A tryptophan on a beta strand, with a tyrosine and a second tryptophan nearby, marks the binding site on this target, a cupin domain-containing protein from Kamptonema. The binder is a helical miniprotein of 86 residues.

Target sequence: MKSLPILEKTAIDSGEIVNVSPSQTLDNHVHASTEYMMVLEGELELAMQNPKIGWWYRKICVSGECYEIRPGWVHHVTNLSGERDAMIQRFYE

Starting binder: QPPFDFDKYENEGYTIAQVLTLIVSFLQGDPGIPSEEFVADSIEKLKASYDEVEKLLKDNGIDDDDTEFIIDVLKEIVEKAEAARQ

Modelled complex:
């Protein structure tokens, strides 16, 4: 399970917490290191693309799950709810 | 079931990325996918093709770690598509 768990509870407390407003997309960005995203509240769509193949992989991310974002991949998240905030916590290797 | 004939797609001018996008679109139920039979056939062909997909990804300059991740993603998509057809 590649999305597991350098994210122990203590590490979760140290990560960057981000609120995603209804219908908001957090901008595309790229990191040189692996990102792990934990969904703390709500649901979001994660979109990831390896720039060499141009394929967009889209996944609905649910509360309590952790997701791996590969180094060098372009990615963004969107809160698909028109009514409720979502909240994520991000960690970097 | 025979694997995907990736040489056929290449001869028709499709890149590996375009073929993977089409396959993923079929398996995730995107609009324009016409039939359950085609989805079932695509599942079986993709399952027979992971080694060739891996080779094609590496031949296109995708490193080993990303290749492994992409193969794992395709397997997850296939597993979800199979479960949905139960």
């Amino acid at each position: 399970m590649k999305s597991l768990p350098i994210l122990e509870k203590t590490a979760i407390d140290s990560g960057e917490i981000v609120n995603v407003s209804p219908s908001q997309t957090l901008d595309n960005h790229v990191h040189a290191s692996t990102e792990y995203m934990m969904v703390l509240e709500g649901e979001l769509e994660l979109a990831m693309q390896n720039p060499k193949i141009g394929w967009w992989y889209r996944k609905i991310c649910v509360s309590g799950e952790c997701y791996e974002i590969r180094p060098g991949w372009v990615h963004h998240v969107t809160n698909l709810s028109g009514e409720r905030d979502a909240m994520i916590q991000r960690f970097y290797e | 079931q025979p694997p995907f004939d990736f040489d056929k797609y290449e001869n028709e001018g499709y890149t590996i990325a375009q073929v993977l996008t089409l396959i993923v679109s079929f398996l995730q139920g995107d609009p324009g996918i016409p039939s359950e039979e085609f989805v079932a056939d695509s599942i079986e062909k993709l399952k027979a093709s992971y080694d060739e997909v891996e080779k094609l990804l590496k031949d296109n300059g995708i490193d080993d770690d990303d290749t492994e991740f992409i193969i794992d993603v395709l397997k997850e998509i296939v597993e979800k598509a199979e479960a949905a057809r139960q």

That tryptophan is target W55, and its neighbours are target Y57 and W73. The binder initially meets them mainly through helix 4, with further contacts to the site from helix 2 and a loop. All structures and effects here come from comparing computed models, and none is measured.

Each step alters the current lead, the best design so far. Residues belong to the binder unless marked as the target's.

## Step 1: L74D

L74, on helix 4, only grazes target W55. What happens when it becomes aspartate?

Prediction: Binding is greatly diminished, and the binder has no reliable placement on the target. So light a contact hardly explains the loss. The leucine may instead support the binder's own core, where a charge would be costly.

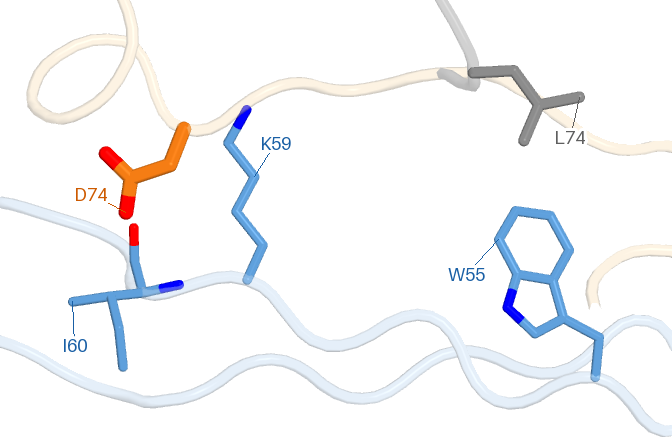
L74D laid onto the earlier pose near target W55, K59 and I60, with the old side chain gray, the new one orange and target residues blue. Each close-up shows one of several predicted models, with close polar atoms joined by dashes; the text counts only contacts that most of the models share.

## Step 2: D65N

D65, on helix 4, brushes target R70. Does trading its charge for asparagine's neutral amide matter?

Prediction: Binding is essentially unchanged. N65 brushes the same arginine, suggesting that this charge contributes little. The starting design remains the current lead.

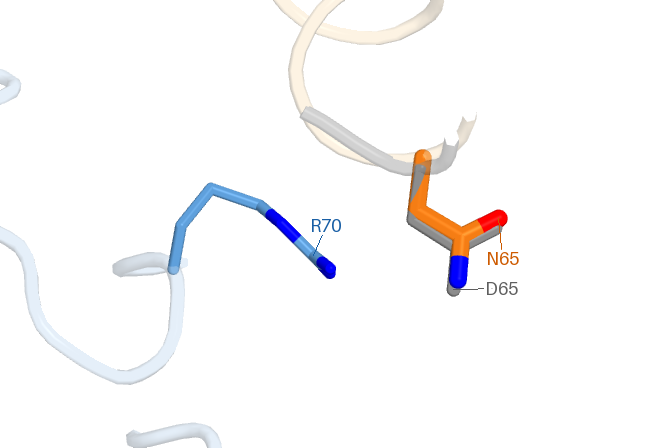
D65N beside target R70.

## Step 3: T21I, I62F, E68D, I70V

T21 on helix 2 grazes target W55, and loop residue I62 rests against target K52 and I53. On helix 4, E68 has no steady partner, while I70 lies against target W55 and W73. How do these four substitutions act together?

Prediction: They diminish binding, and no dependable complex emerges. A smaller side chain against the tryptophans or a bulkier one in the loop could be responsible, but their effects cannot be separated.

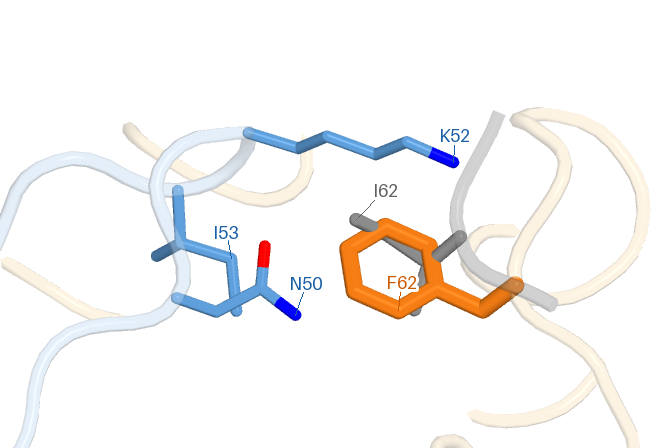
I62F with target N50, K52 and I53.

## Step 4: F69Q

F69, on helix 4, nestles among target M48, E68, R70 and W73. What does glutamine do in its place?

Prediction: The substitution sharply diminishes binding and leaves the binder's position uncertain. A flexible, polar amide probably cannot replace a broad ring lying against methionine, tryptophan and the carbon stems of charged side chains.

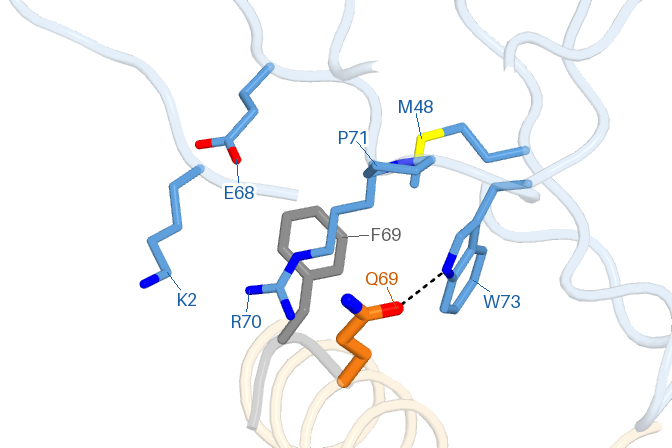
F69Q among target M48, E68, R70 and W73.

## Step 5: D5L, V73I, E76D, I77L

D5, on helix 1, makes no lasting target contact. On helix 4, V73 and I77 touch target Y57, and E76 forms a salt bridge with target K59. What follows from changing all four?

Prediction: The combination boosts binding and becomes the current lead. I73 reaches target W55, Y57 and W73, and I70 adds target I53. D76 gives up the salt bridge for a hydrogen bond to target Y57, L77 still touches that ring, and L5 stays off the interface. Fuller coverage of the aromatic patch is a plausible cause, though no substitution is tested alone.

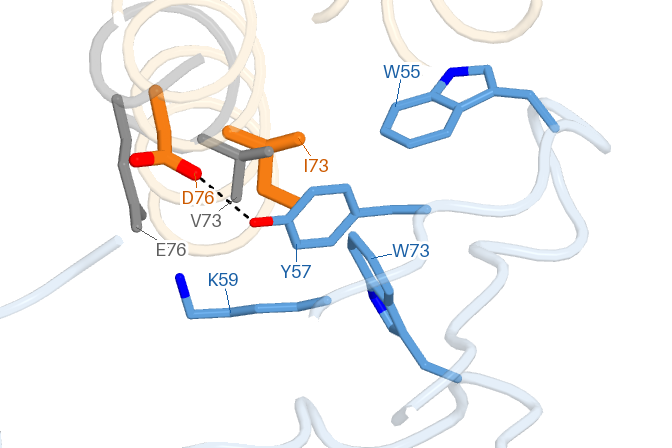
V73I and E76D with target W55, Y57, K59 and W73.

## Step 6: T21I, Y50F, I62F, I73V

T21 skims target I53 and W55, Y50 on helix 3 has no steady partner, I62 touches target K52, and I73 spans target W55, Y57 and W73. Where does this set take the design?

Prediction: Binding is diminished. V73 loses target W73, F62 adds target I53, and positions 21 and 50 gain nothing. The shorter valine may cover the rings less well, but the other substitutions could share responsibility.

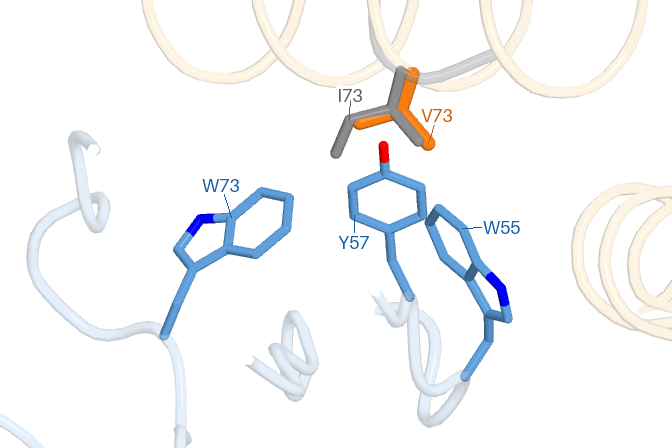
I73V with target W55, Y57 and W73.

## Step 7: T21F, D66L, D72I, I73Y

D66, on helix 4, forms a salt bridge with target R70 and a hydrogen bond with target W73. T21 skims target I53 and W55, D72 has no steady partner, and I73 meets all three aromatic residues. How does the site respond to these largely hydrophobic replacements?

Prediction: Binding is greatly diminished, with no trustworthy arrangement of the pair. Leucine cannot make the aspartate's polar bonds, and the new rings may crowd the interface. Either could contribute.

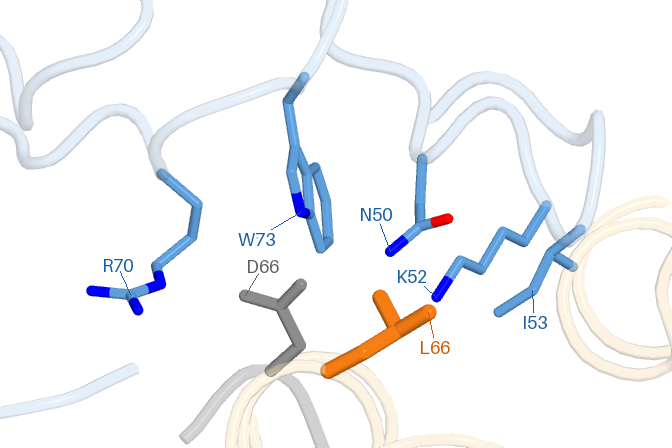
D66L laid onto the earlier pose near target N50, R70 and W73.

## Step 8: K80E

K80, on helix 4, sits close to another positive charge, target K59. What does reversing its charge do?

Prediction: The reversal boosts binding and is carried forward. E80 only just reaches target K59, so relief of repulsion is a likelier reason than a firm new bond. Elsewhere, I16 gains target I53 and A17 gains target W55, while I70 leaves target I53 and L77 loosens from target Y57.

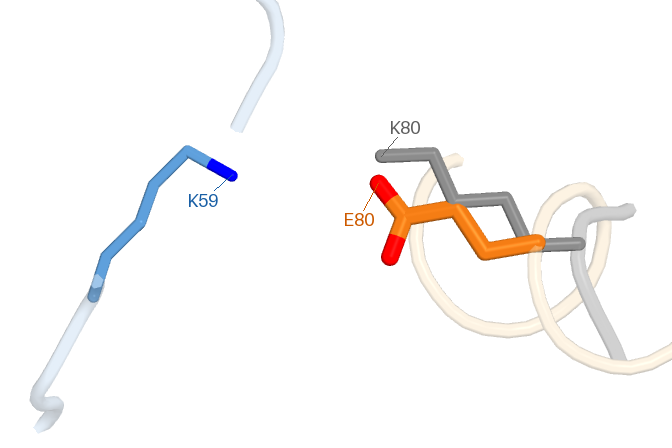
K80E beside target K59, with the old binder laid onto the new pose.

## Step 9: D66M

In the current lead, D66 hydrogen bonds to target N50 and W73, rests against the latter, and pairs with target R70. How does methionine fare here?

Prediction: It severely diminishes binding, and no convincing complex forms. Methionine could lie against a tryptophan, but it lacks the charged oxygens that appear to hold this polar cluster together.

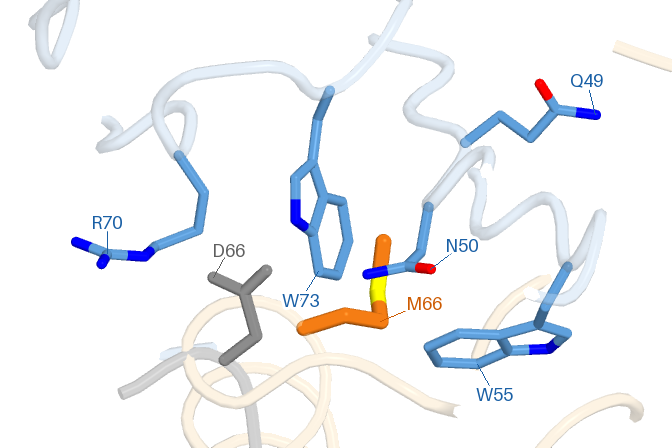
D66M laid onto the earlier pose near target N50, R70 and W73.

## Step 10: F69L

F69 now touches target M1 as well as target M48, E68, R70 and W73. What if it becomes leucine, another hydrophobic residue?

Prediction: Binding is greatly diminished. L69 retains only target R70 and W73, and the binder shifts: I70 trades target W55 for target I53, while L77 meets target W55. Taken with F69Q, this suggests that the ring's size and flat shape matter beyond hydrophobicity alone.

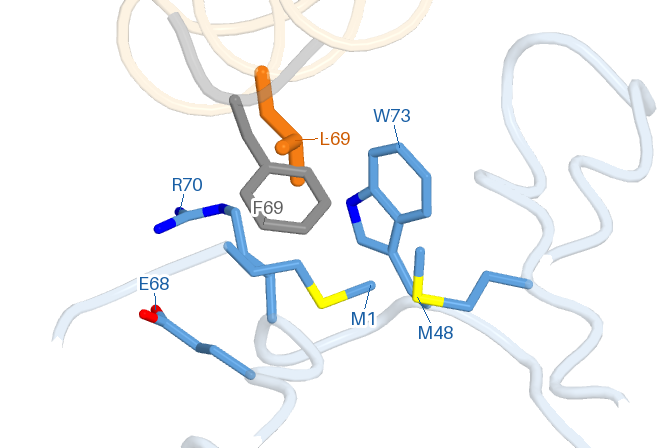
F69L with target M1, M48, E68, R70 and W73.

## Step 11: D66Y

D66 links target N50, R70 and W73. What comes of tyrosine, which offers a ring and a hydroxyl?

Prediction: Tyrosine strongly diminishes binding, and the binder finds no assured position. As with methionine, a larger, neutral side chain seems unsuited to a spot that accommodates a short acid.

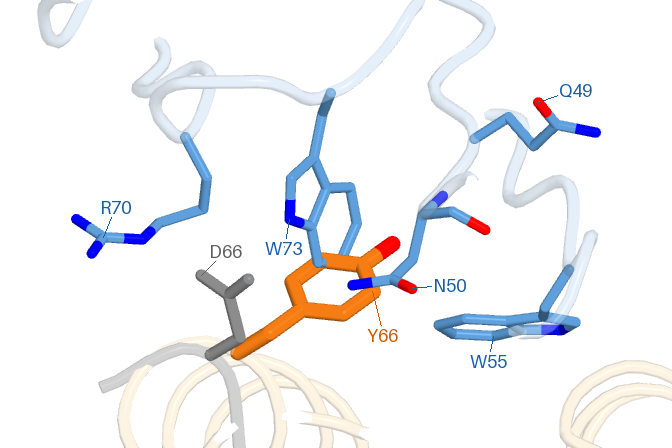
D66Y laid onto the earlier pose near target N50, R70 and W73.

## Step 12: L77Q

L77, on helix 4, now makes only glancing contact with target Y57. What is the effect of a polar glutamine?

Prediction: Binding is boosted, and this variant becomes the current lead. Q77 both lies against target Y57 and hydrogen bonds to it, probably suiting a tyrosine's mix of nonpolar ring and polar hydroxyl. In addition, Q28 gains a hydrogen bond to the backbone of target R58, and E80 forms a salt bridge with target K59.

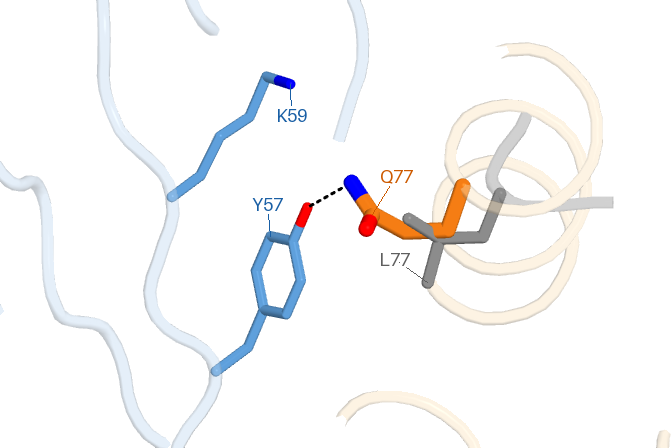
L77Q with target Y57 and K59.

## Step 13: E10K, A17D, L27V, I70V

E10 on helix 1 and L27 on helix 2 lack steady target contacts. A17, on helix 2, touches target W55, and I70 touches target W55 and W73. What do these substitutions add up to?

Prediction: Together they greatly diminish binding. D17 meets target G54 and W55, V70 keeps only target W73, and K10 and V27 stay off the interface. V24 and Q77 no longer press against target Y57, and Q28 loses its backbone bond. Placing a charge by target W55 while removing nonpolar cover may be the cause, though neither change is isolated.

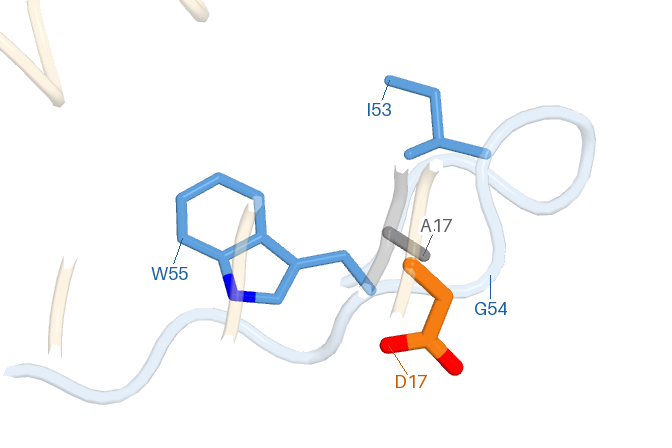
A17D with target I53, G54 and W55.

## Step 14: I16Y

I16, on helix 2, leans on target I53. How does a tyrosine compare?

Prediction: Binding is sharply diminished. Y16 finds no steady partner, and the binder shifts. G61 gains a backbone hydrogen bond to target K52, but A17, V24 and F69 lose target W55, Y57 and M1, respectively. The ring is probably too bulky for the space between the chains.

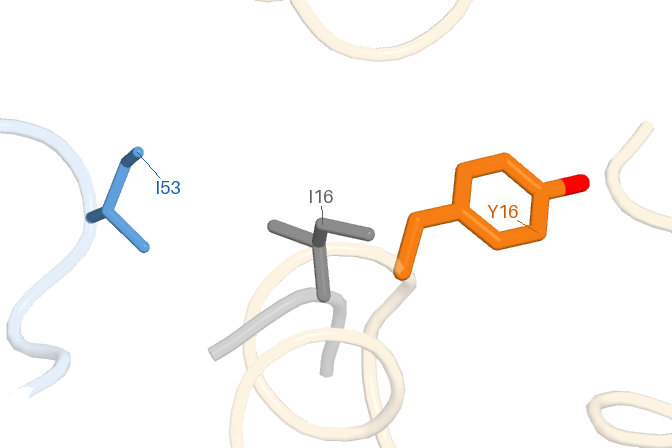
I16Y beside target I53.

## Step 15: N60Y, I73F, D76Y, Q77I

N60, on helix 3, grazes target K52 and I53, and D76 grazes target M1. I73 sits against target W55 and Y57, and Q77 hydrogen bonds to that tyrosine. What do three new rings and an isoleucine bring?

Prediction: They greatly diminish binding, leaving no reliable bound structure. Crowding by the rings and removal of the glutamine's hydrogen bond are both plausible reasons.

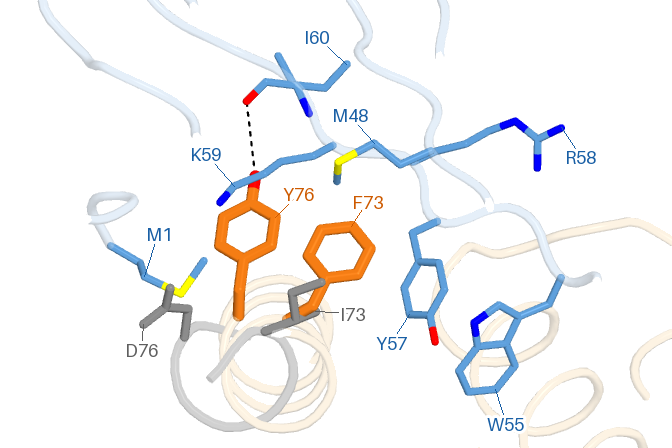
I73F and D76Y with target M1, W55, Y57 and K59.

## Step 16: I70L

I70 lies against target W55 and W73. Leucine has the same atoms, branched differently. Does the difference register?

Prediction: Binding is greatly diminished, although L70 still touches both tryptophans. V24 moves from target Y57 to target W55, Q77 no longer presses on target Y57, and Q28 loses its bond to target R58. A17 and G61 gain contacts with target I53 and K52. The local contacts do not explain the loss, but branching may influence how the helices sit along the strand.

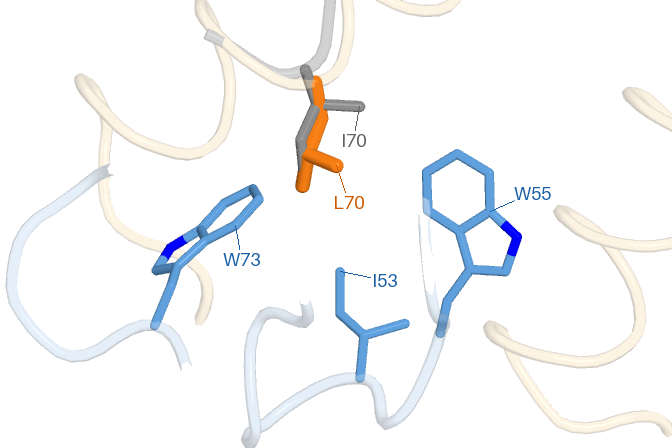
I70L with target I53, W55 and W73.

## Step 17: F69Y

F69 contacts target M1, M48, E68, R70 and W73. What does adding a hydroxyl to its ring do?

Prediction: Binding stays about level, and the current lead keeps phenylalanine. Y69 loses target M1, retains the other partners and hydrogen bonds to the backbone of target E68. The shared ring appears to be what counts.

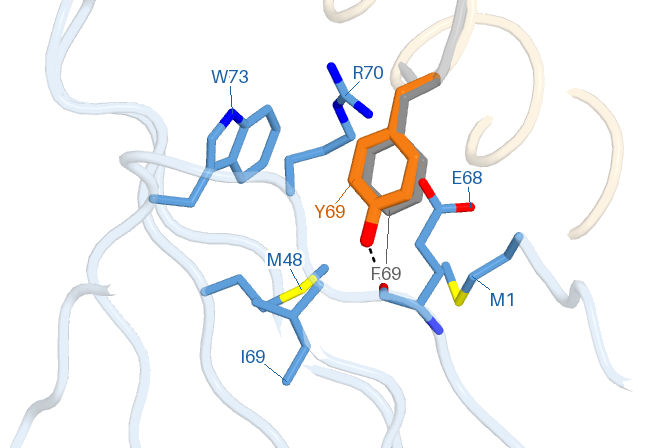
F69Y with target M1, M48, E68, R70 and W73.

## The resulting design

The best design comes from step 12. It carries D5L, V73I, E76D, I77Q and K80E relative to the start, a combination that is predicted to boost binding greatly.

Final binder: QPPFLFDKYENEGYTIAQVLTLIVSFLQGDPGIPSEEFVADSIEKLKASYDEVEKLLKDNGIDDDDTEFIIDILKDQVEEAEAARQ

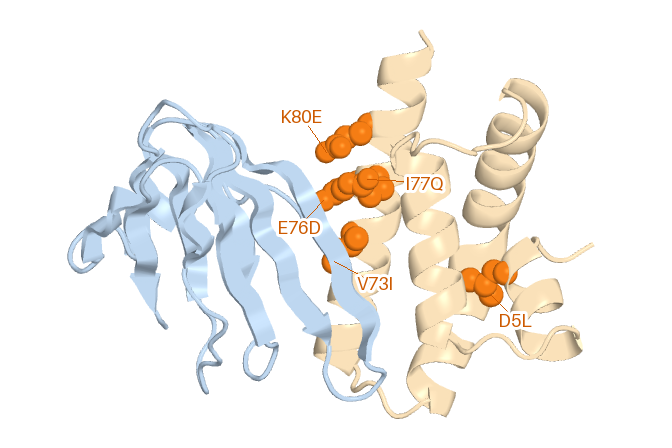
The final complex, with the target pale blue, the binder pale orange and side chains that differ from the start as orange spheres.

The predictions favor a binder anchored by three positions on helix 4. Position 66 calls for a short acid facing target R70 and W73. Position 69 suits phenylalanine or tyrosine against target M48, E68, R70 and W73. Position 70 prefers isoleucine across target W55 and W73.

Around these anchors, the favored design covers target I53, W55 and Y57 with the aliphatic side chains of I16, A17, L20, V24, I62 and I73. Polar partners line the edge: Q77 for target Y57, Q28 for the backbone of target R58, E80 for target K59 and D72 for target K2.

The models argue against a positive charge beside target K59, large neutral residues at 66, loss of the ring at 69, tyrosine at 16 and aspartate at 74. Extra hydrophobic bulk is no dependable route to better predicted binding, and at 70 even a change of branching is best avoided.